Nanobody mutants against a Listeria phosphotyrosine protein phosphatase domain

The surface this nanobody covers combines a helical, partly hydrophobic patch with loops rich in polar and charged side chains. It belongs to a phosphotyrosine protein phosphatase I domain-containing protein from Listeria. Every structure and binding effect described here is computed, not measured.

Target sequence: MNILLICTGNTCRSPMAEGILRKARPDVFVRSRGLSAKEGAPLSAEAERILRDEGLLFSHEAHQLRQEDLAWADKIFVMTAAQLALLRSIFPVEEKKFALISLEGKDIFDPFSGGEVEYRLAFDALRTAIYERFL

Starting nanobody: QVQLQESGGGLVQPGGSLRLSCAASGSISGLIFMGWYRQPPGKQREWVATIFSNGFIEYADSVKGRFAISRDNAKNTVYLQMNDLKPEDTAVYYCNAASDTEESWGQGTQVTVSS

Folding the sequences together gives this model.
């Protein structure tokens, strides 16, 4: 099963989610992409630190979402309701593949401008959401 | 909050051109994308084009090759160049913009394509 995870920059939320999911479900194939990524950008320092401390670090560079990623994916998970609405409008063929990562329907807030606390909160929210959905 | 103001609509003959503008103001630093939707008479609003903050662009199939979206970052303004207009392009055109958590809409500008 092919899982695509989308956030805005592909340096914080979606790579953290990818690390969590790879560990929780080693039987699935996971990619993460950004809606507005700087191609090749590294993980944010805080995301890298959390992933390292949790034993979840992997080789990652930011990549822009492309049509071929949508075709590859069986299921596509996004962080916020605004992202979900946009993607369903733009990619109507793939509409049924899209869902919020949170089963409760809650947005996973962008920690980008925050510090260690904000990144920890986002990571914990992603871990909870992924465990509820995939375990 | 983000405020959006459309302009450039009007009456045009089939095969003609119009250029729509959408100026953004307010709390614009967090915007991920800006774009255009349209609502034809008696129909639901439909997506037309989107430009992302990193410069990536997507179009609806019905307008590819005829419409071009562009952005002037200095003016925080997005444009929709509409060429080879057809009667089925008649609609109210809405600008939209979104951040990670919030979506904003303009009031709309009427485009009428009629002989």
């Amino acid at each position: 099963m092919n899982i695509l995870l989308i956030c805005t920059g592909n340096t914080c939320r979606s790579p953290m989610a990818e690390g969590i999911l790879r560990k929780a479900r080693p039987d699935v194939f996971v990619r993460s992409r950004g809606l507005s990524a700087k191609e090749g950008a590294p993980l944010s320092a805080e995301a890298e630190r959390i992933l390292r401390d949790e034993g979840l670090l992997f080789s990652h560079e930011a990549h822009q979402l492309r049509q071929e990623d949508l075709a590859w994916a069986d299921k596509i998970f996004v962080m916020t309701a605004a992202q979900l609405a946009l993607l369903r409008s733009i990619f109507p063929v793939e509409e049924k593949k899209f869902a919020l990562i949170s089963l409760e329907g809650k947005d996973i807030f962008d920690p980008f401008s925050g510090g260690e606390v904000e990144y920890r909160l986002a990571f914990d929210a992603l871990r909870t959401a992924i465990y509820e959905r995939f375990l | 909050q983000v405020q959006l103001q459309e302009s450039g609509g009007g009456l045009v003959q089939p095969g003609g051109s119009l250029r729509l503008s959408c100026a953004a103001s307010g709390s614009i630093s967090g915007l991920i994308f800006m774009g255009w939707y349209r609502q034809p008479p008696g129909k639901q609003r439909e997506w037309v084009a989107t430009i992302f903050s990193n410069g990536f662009i997507e179009y609806a199939d019905s307008v590819k090759g005829r419409f071009a979206i562009s952005r002037d970052n200095a003016k925080n303004t997005v444009y929709l160049q509409m060429n080879d207009l057809k009667p089925e392009d008649t609609a109210v055109y809405y600008c939209n913009a979104a951040s990670d958590t919030e979506e904003s809409w303009g009031q709309g500008t009427q485009v009428t394509v009629s002989s």

Residues are numbered sequentially along each chain, without an antibody numbering scheme. At the start, the binder's CDR1 touches target Thr8 and Leu86, and its CDR2 runs from target Leu35 and Ser36 past Gln64 and Arg66 to Ile90 and Phe91. CDR3 reaches target Arg13, Thr80, Gln83 and Phe109, while the framework meets target Ser89 and Ile90. Each mutant is built on the working design, the best one up to that point, and compared with it.

Mutant 1 has methionine in place of Phe52 (CDR2) and proline in place of Asp100 (CDR3). Phe52 rests against target Leu35 and Leu86. Asp100 forms a salt bridge with target Arg13, hydrogen-bonds to Gln83 and, through its backbone, to Thr80, and lies near the like-charged Asp110. Predicted affinity sinks far below the working design's. No reliable pose emerges. Proline has neither a charge nor a backbone NH, which makes it a plausible cause, although methionine may contribute.

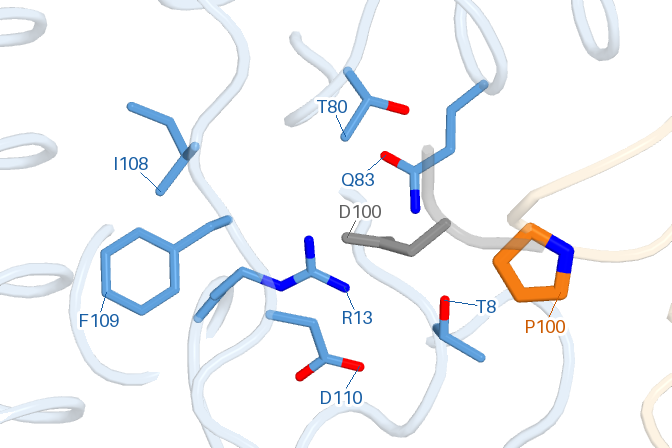
Proline in place of Asp100 near target Arg13, Thr80, Gln83 and Asp110, with the old side chain gray, the new one orange and target residues blue. Dashes in these pictures mark polar contacts in a single prediction; the text follows the consensus of the predictions, so the two can differ.

Mutant 2 has glycine in place of Ser53 and tyrosine in place of Phe56, both in CDR2. Ser53 hydrogen-bonds to target Ser36, and Phe56 lies against target Gln64 and Arg66. The pair is predicted to be affinity-neutral and is not kept. Glycine reaches Ser36 through its backbone, tyrosine keeps the ring's contacts, and binder Asp100 adds a hydrogen bond to target Thr8. Each replacement seems to do its predecessor's job.

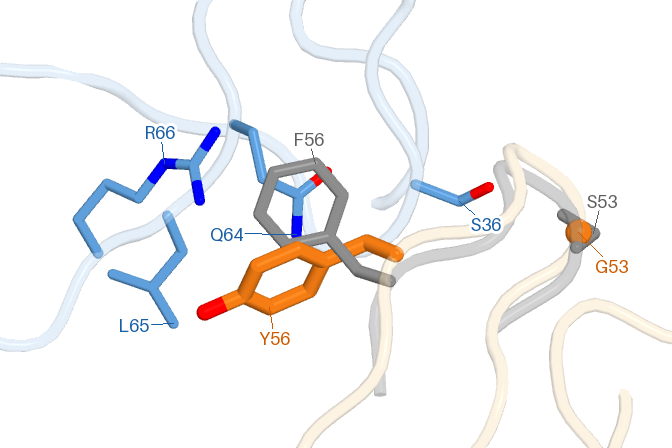
Glycine in place of Ser53 and tyrosine in place of Phe56, with target Ser36, Gln64 and Arg66.

Mutant 3 has glutamine in place of Ile32, a CDR1 residue that leans on target Thr8. The prediction flags a loss of affinity. The complex has no dependable pose, so the reason is uncertain, but a flexible polar amide may fit beside Thr8 less well than a branched hydrocarbon.

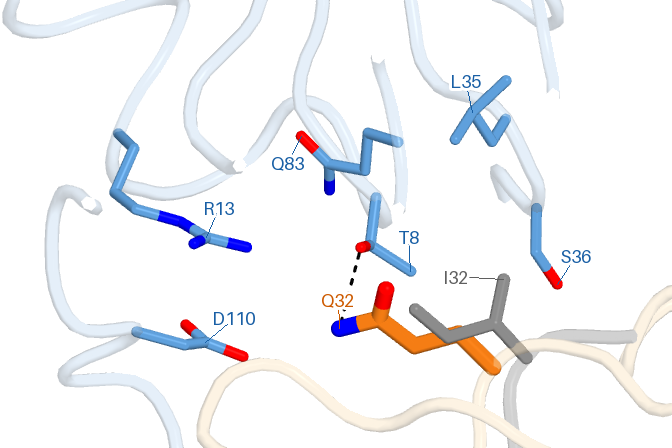
Glutamine in place of Ile32, with target Thr8, Arg13 and Leu35.

Mutant 4 has valine in place of Phe52 and leucine in place of Phe56, replacing the rings against target Leu35 and Leu86 and against Gln64 and Arg66. Modelled affinity stays about level, and the working design stands. Valine touches target Ser36 instead, and leucine keeps Gln64. Binder Phe33 now reaches target Leu35, and Asp100 bonds to Thr8. Neither position appears to need an aromatic ring, perhaps because neighbors compensate.

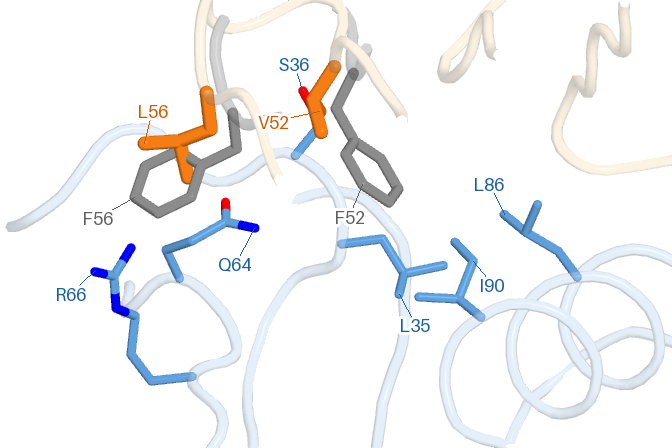
Valine in place of Phe52 and leucine in place of Phe56, with target Leu35, Ser36, Gln64, Arg66 and Leu86.

Mutant 5 has lysine in place of Phe33, the CDR1 residue that contacts Leu86 on the target's helix. The mutation is predicted to reduce affinity. It cannot be docked with confidence. A charge next to a hydrophobic leucine may be costly to shield from water.

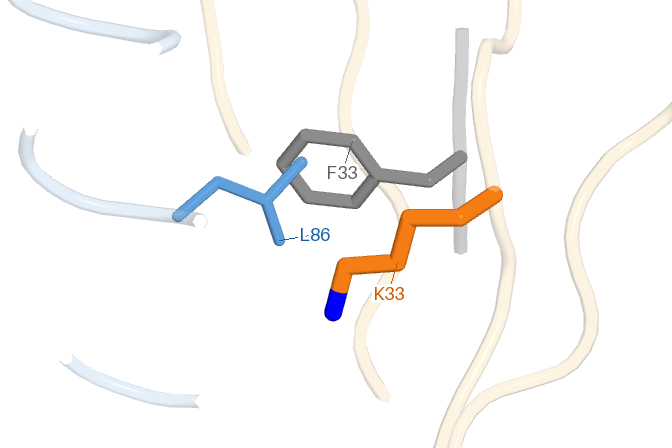
Lysine in place of Phe33, with target Leu86.

Mutant 6 has tyrosine in place of Phe56 and leucine in place of Glu58, both in CDR2. Phe56 touches target Gln64 and Arg66, and Glu58 touches target Ile90 and Phe91. A large gain in predicted affinity makes this the working design. Tyrosine sits against Gln64 and leucine against Ile90. Removing an acid from a hydrophobic patch is the likely benefit, since tyrosine was part of a neutral pair in mutant 2, though leucine is not tested alone.

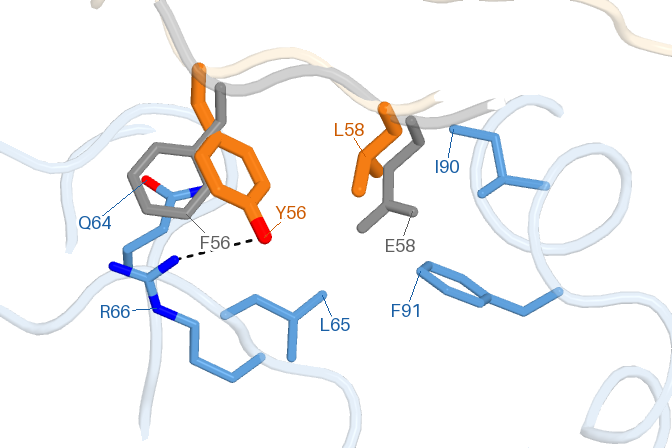
Tyrosine in place of Phe56 and leucine in place of Glu58, with target Gln64, Arg66, Ile90 and Phe91.

Mutant 7 has leucine in place of the new Tyr56, which rests on target Gln64. Affinity is expected to hold roughly steady, so tyrosine stays. Leucine makes the same contact, suggesting that neither the ring nor its hydroxyl matters much here.

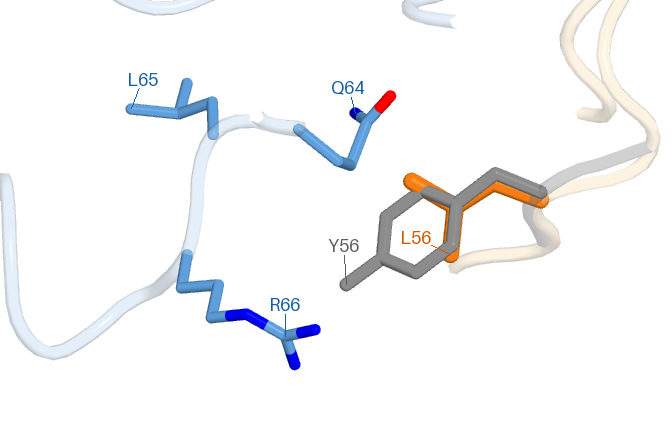
Leucine in place of Tyr56, with target Gln64 and Arg66.

Mutant 8 has asparagine in place of Ser53 and lysine in place of Tyr56, whose partners are target Ser36 and Gln64 respectively. In the modelled complex, the pair is affinity-reducing. Both partners remain engaged, so the contacts do not explain the loss. Repulsion between lysine and nearby target Arg66 is one possibility.

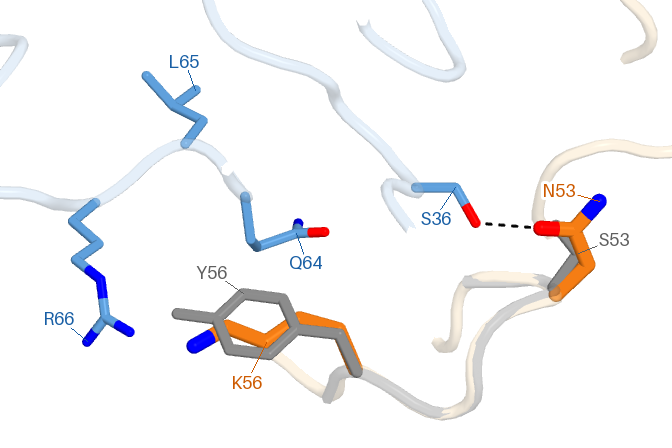
Asparagine in place of Ser53 and lysine in place of Tyr56, with target Ser36, Gln64 and Arg66.

Mutant 9 has isoleucine in place of Phe33, the partner of target Leu86, and serine in place of Asp100, the partner of target Arg13, Thr80 and Gln83. The prediction points to a large affinity loss. The binder's placement becomes uncertain. Serine cannot form the salt bridge to Arg13, a likely cost, but isoleucine's share is unknown.

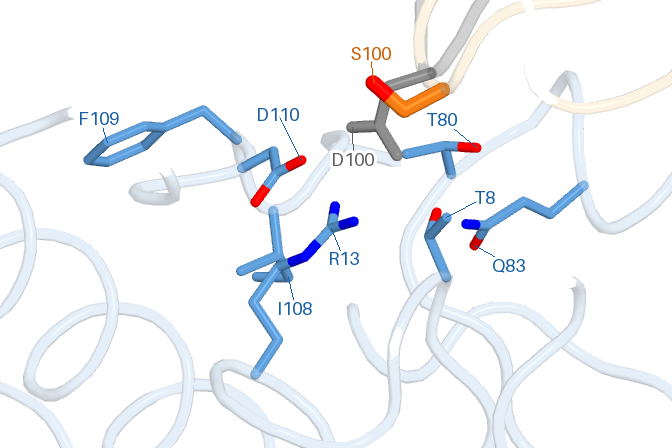
Serine in place of Asp100, with target Arg13, Thr80, Gln83 and Asp110.

Mutant 10 has glutamine in place of Glu103, a CDR3 residue that only grazes target Ala85. Computed affinity remains about level, and the mutation is dropped. Glutamine brushes target Ala82 and Ala85 without settling on either. Removing the charge alone seems to offer little to these small nonpolar residues.

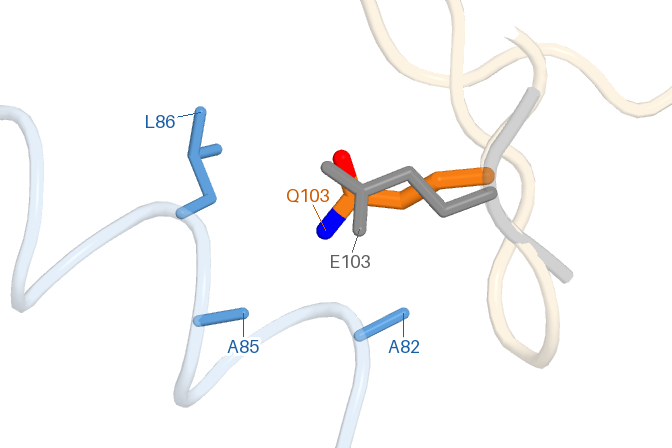
Glutamine in place of Glu103, with target Ala82, Ala85 and Leu86.

Mutant 11 has threonine in place of Ser53 and aspartate in place of Asn54 in CDR2. Both original residues hydrogen-bond to target Ser36, and Asn54 also bonds to Gln64 and the backbone of Ala37. The pair is predicted to reduce affinity sharply. No trustworthy pose results. Aspartate lacks asparagine's hydrogen-donating amide and threonine adds bulk, so either could disrupt this network.

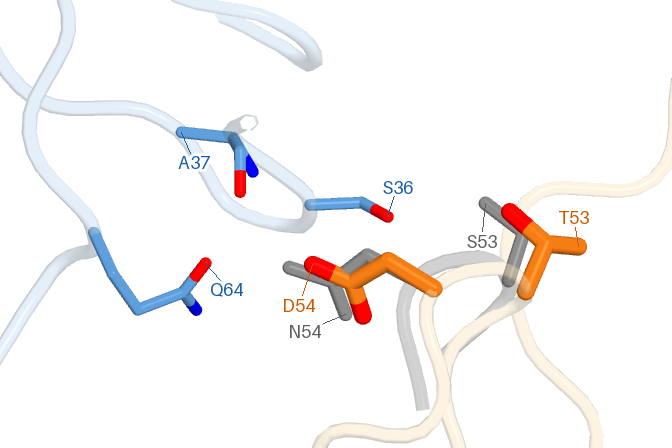
Threonine in place of Ser53 and aspartate in place of Asn54, laid onto the earlier design's pose beside target Ser36, Ala37 and Gln64.

Mutant 12 has asparagine in place of Ile32, which touches target Thr8, and leucine in place of Ser53, which bonds to target Ser36. The model flags an affinity loss. Asparagine still meets Thr8, but leucine only skims Ser36, and binder Asp100 trades its backbone bond to target Thr80 for simple contact. The lost hydrogen bonds and a more polar position 32 could each be responsible.

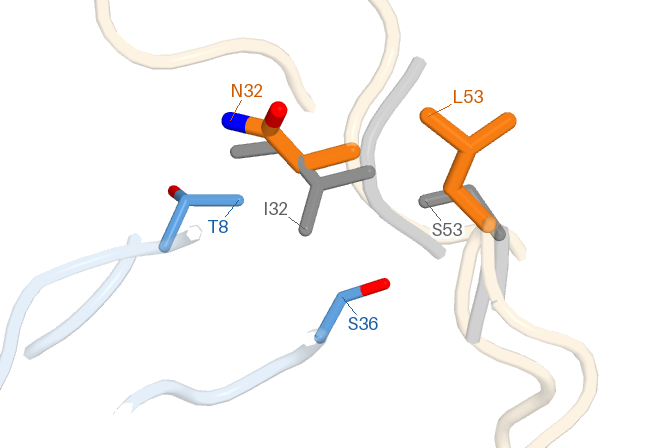
Asparagine in place of Ile32 and leucine in place of Ser53, with target Thr8 and Ser36.

Mutant 13 has isoleucine in place of Glu103, which sits at the margin of target Ala85. Predicted affinity rises, and this becomes the working design. Isoleucine settles against target Ala82, although binder Phe52 loses target Leu86 and binder Leu58 loses target Ile90. Since glutamine made no difference, the gain probably comes from hydrophobic contact with the helix more than from removing the charge.

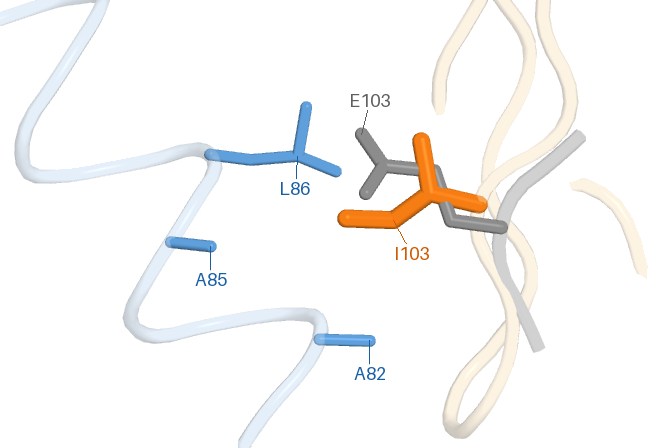
Isoleucine in place of Glu103, with target Ala82, Ala85 and Leu86.

Mutant 14 has threonine in place of Ile32, beside target Thr8, and phenylalanine in place of Asp100, which bonds to target Arg13, Thr80 and Gln83. In the computed complex, the pair is strongly affinity-reducing. The pose is too uncertain to read. A bulky ring seems ill suited to aspartate's polar site, and threonine's polarity may add to the cost.

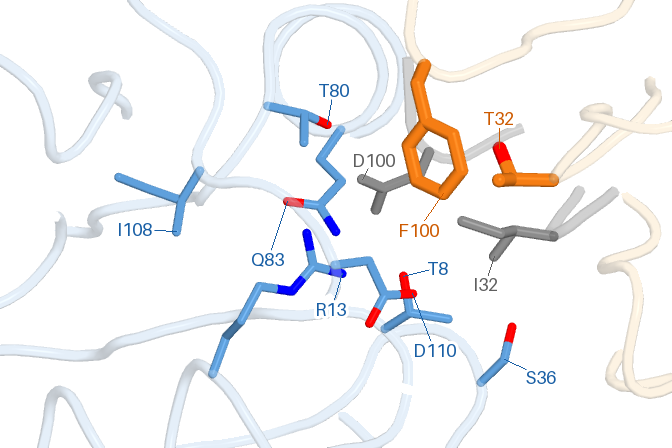
Threonine in place of Ile32 and phenylalanine in place of Asp100, with target Thr8, Arg13, Thr80 and Gln83.

Mutant 15 has methionine in place of Phe52, now touching target Leu35, and glutamate in place of Asp100, the salt-bridge partner of target Arg13. The prediction indicates a loss of affinity. Methionine contacts target Leu86 instead, and binder Leu58 regains target Ile90. Glutamate keeps Arg13 and Thr80 and bonds to Thr8, but loses Gln83 and presses against target Asp110. The longer acid may crowd that like charge, though methionine's effect cannot be separated.

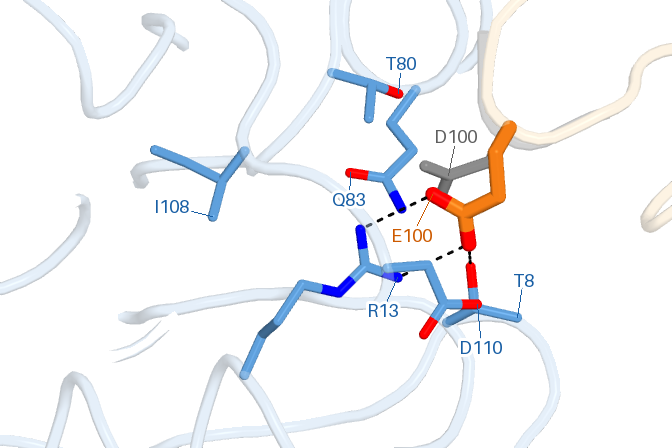
Glutamate in place of Asp100, with target Thr8, Arg13, Thr80, Gln83 and Asp110.

Mutant 16 has serine in place of Phe33, which lies on target Leu86, and valine in place of Ala98, a CDR3 residue with no consistent target contact. Modelled affinity climbs far above the working design's, and both mutations are carried forward. Serine hardly reaches Leu86, while valine nestles against target Ala82 and Leu86, and binder Ile32 gains target Leu35. Shrinking position 33 may let valine take over the helix contact, but neither mutation can be credited alone.

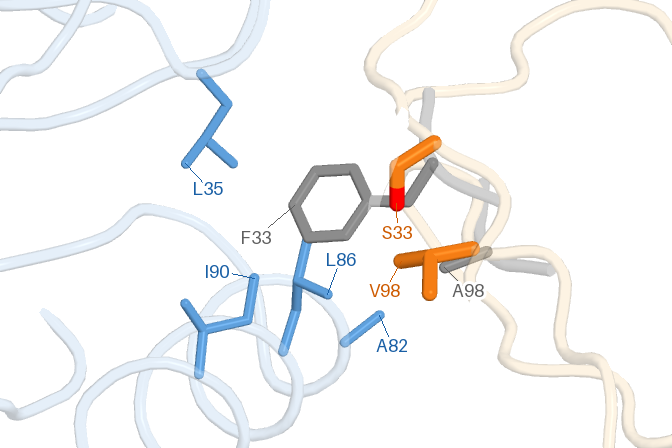
Serine in place of Phe33 and valine in place of Ala98, with target Leu35, Ala82 and Leu86.

Mutant 17 has proline in place of Asp100, which bonds to target Arg13, Thr80 and Gln83, and tyrosine in place of Ile103, which rests on target Ala82. The pair is expected to reduce affinity. Proline makes only glancing contact with Thr80 and Ala82. Tyrosine lies along target Ala85 and Leu86 and hydrogen-bonds to Ser89, which apparently does not make up for the lost polar network.

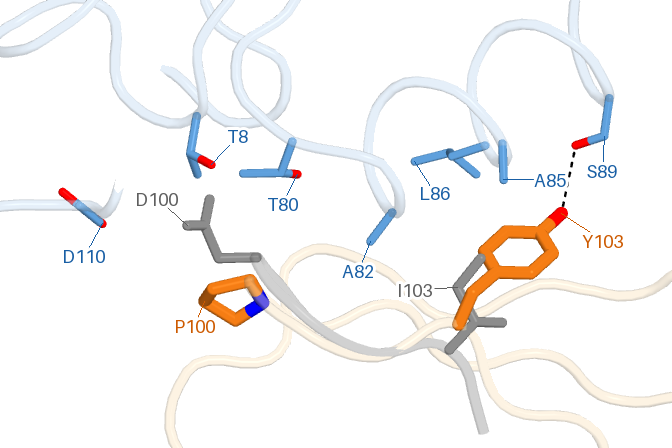
Proline in place of Asp100 and tyrosine in place of Ile103, with target Thr80, Ala82, Ala85, Leu86 and Ser89.

Mutant 18 has aspartate in place of Asn54, which hydrogen-bonds to target Ser36, Gln64 and the Ala37 backbone. The prediction flags a large affinity loss. Aspartate touches Gln64 and forms a salt bridge with target Arg66, and binder Asp100 gains a bond to target Thr8, but the original hydrogen bonds at position 54 vanish. The neutral amide evidently suits this loop better than a charge, which could also account for mutant 11.

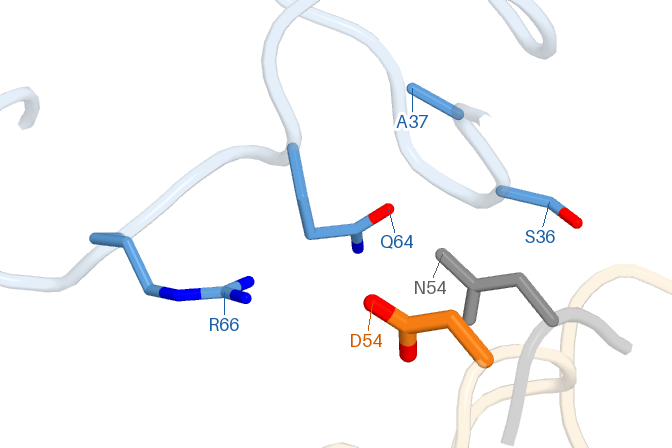
Aspartate in place of Asn54, with target Ser36, Ala37, Gln64 and Arg66.

The best design overall is mutant 16, which differs from the start by Ser33, Tyr56, Leu58, Val98 and Ile103. Its interface is modelled with confidence, and its predicted affinity is far higher than the starting nanobody's.

Final design: QVQLQESGGGLVQPGGSLRLSCAASGSISGLISMGWYRQPPGKQREWVATIFSNGYILYADSVKGRFAISRDNAKNTVYLQMNDLKPEDTAVYYCNAVSDTEISWGQGTQVTVSS

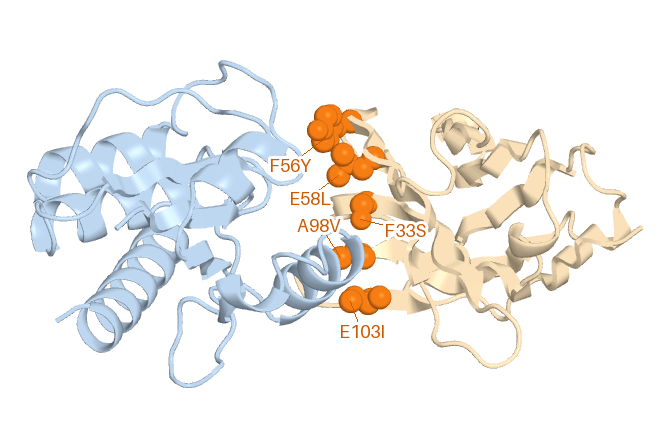
The whole final complex, with the target pale blue, the binder pale orange and side chains that differ from the start as orange spheres.

For this target, the predictions favor a binder that keeps its polar anchors and covers the helical patch with aliphatic side chains. The anchors are Asn54, facing target Ser36, Ala37 and Gln64, and Asp100, facing target Arg13, Thr80 and Gln83. Every mutant lacking Asp100 fares worse, though each also carries another mutation. A small residue at binder position 53 preserves the bond to target Ser36.

The favored hydrophobic contacts are binder Ile32 on target Thr8 and Leu35, Leu58 near target Phe91, Ile103 on target Ala82, and Val98, paired with a small Ser33, on target Ala82 and Leu86. Binder positions 52 and 56 tolerate aromatic or aliphatic side chains. Framework Tyr37 and Trp47 meet target Ser89, and Trp47 and binder Thr50 meet target Ile90, but none of these is tested. The predictions argue against aspartate at binder position 54, polar residues at 32 and charges facing the hydrophobic patch, and, less firmly, against lysine at 56 and larger side chains at 53 or 100.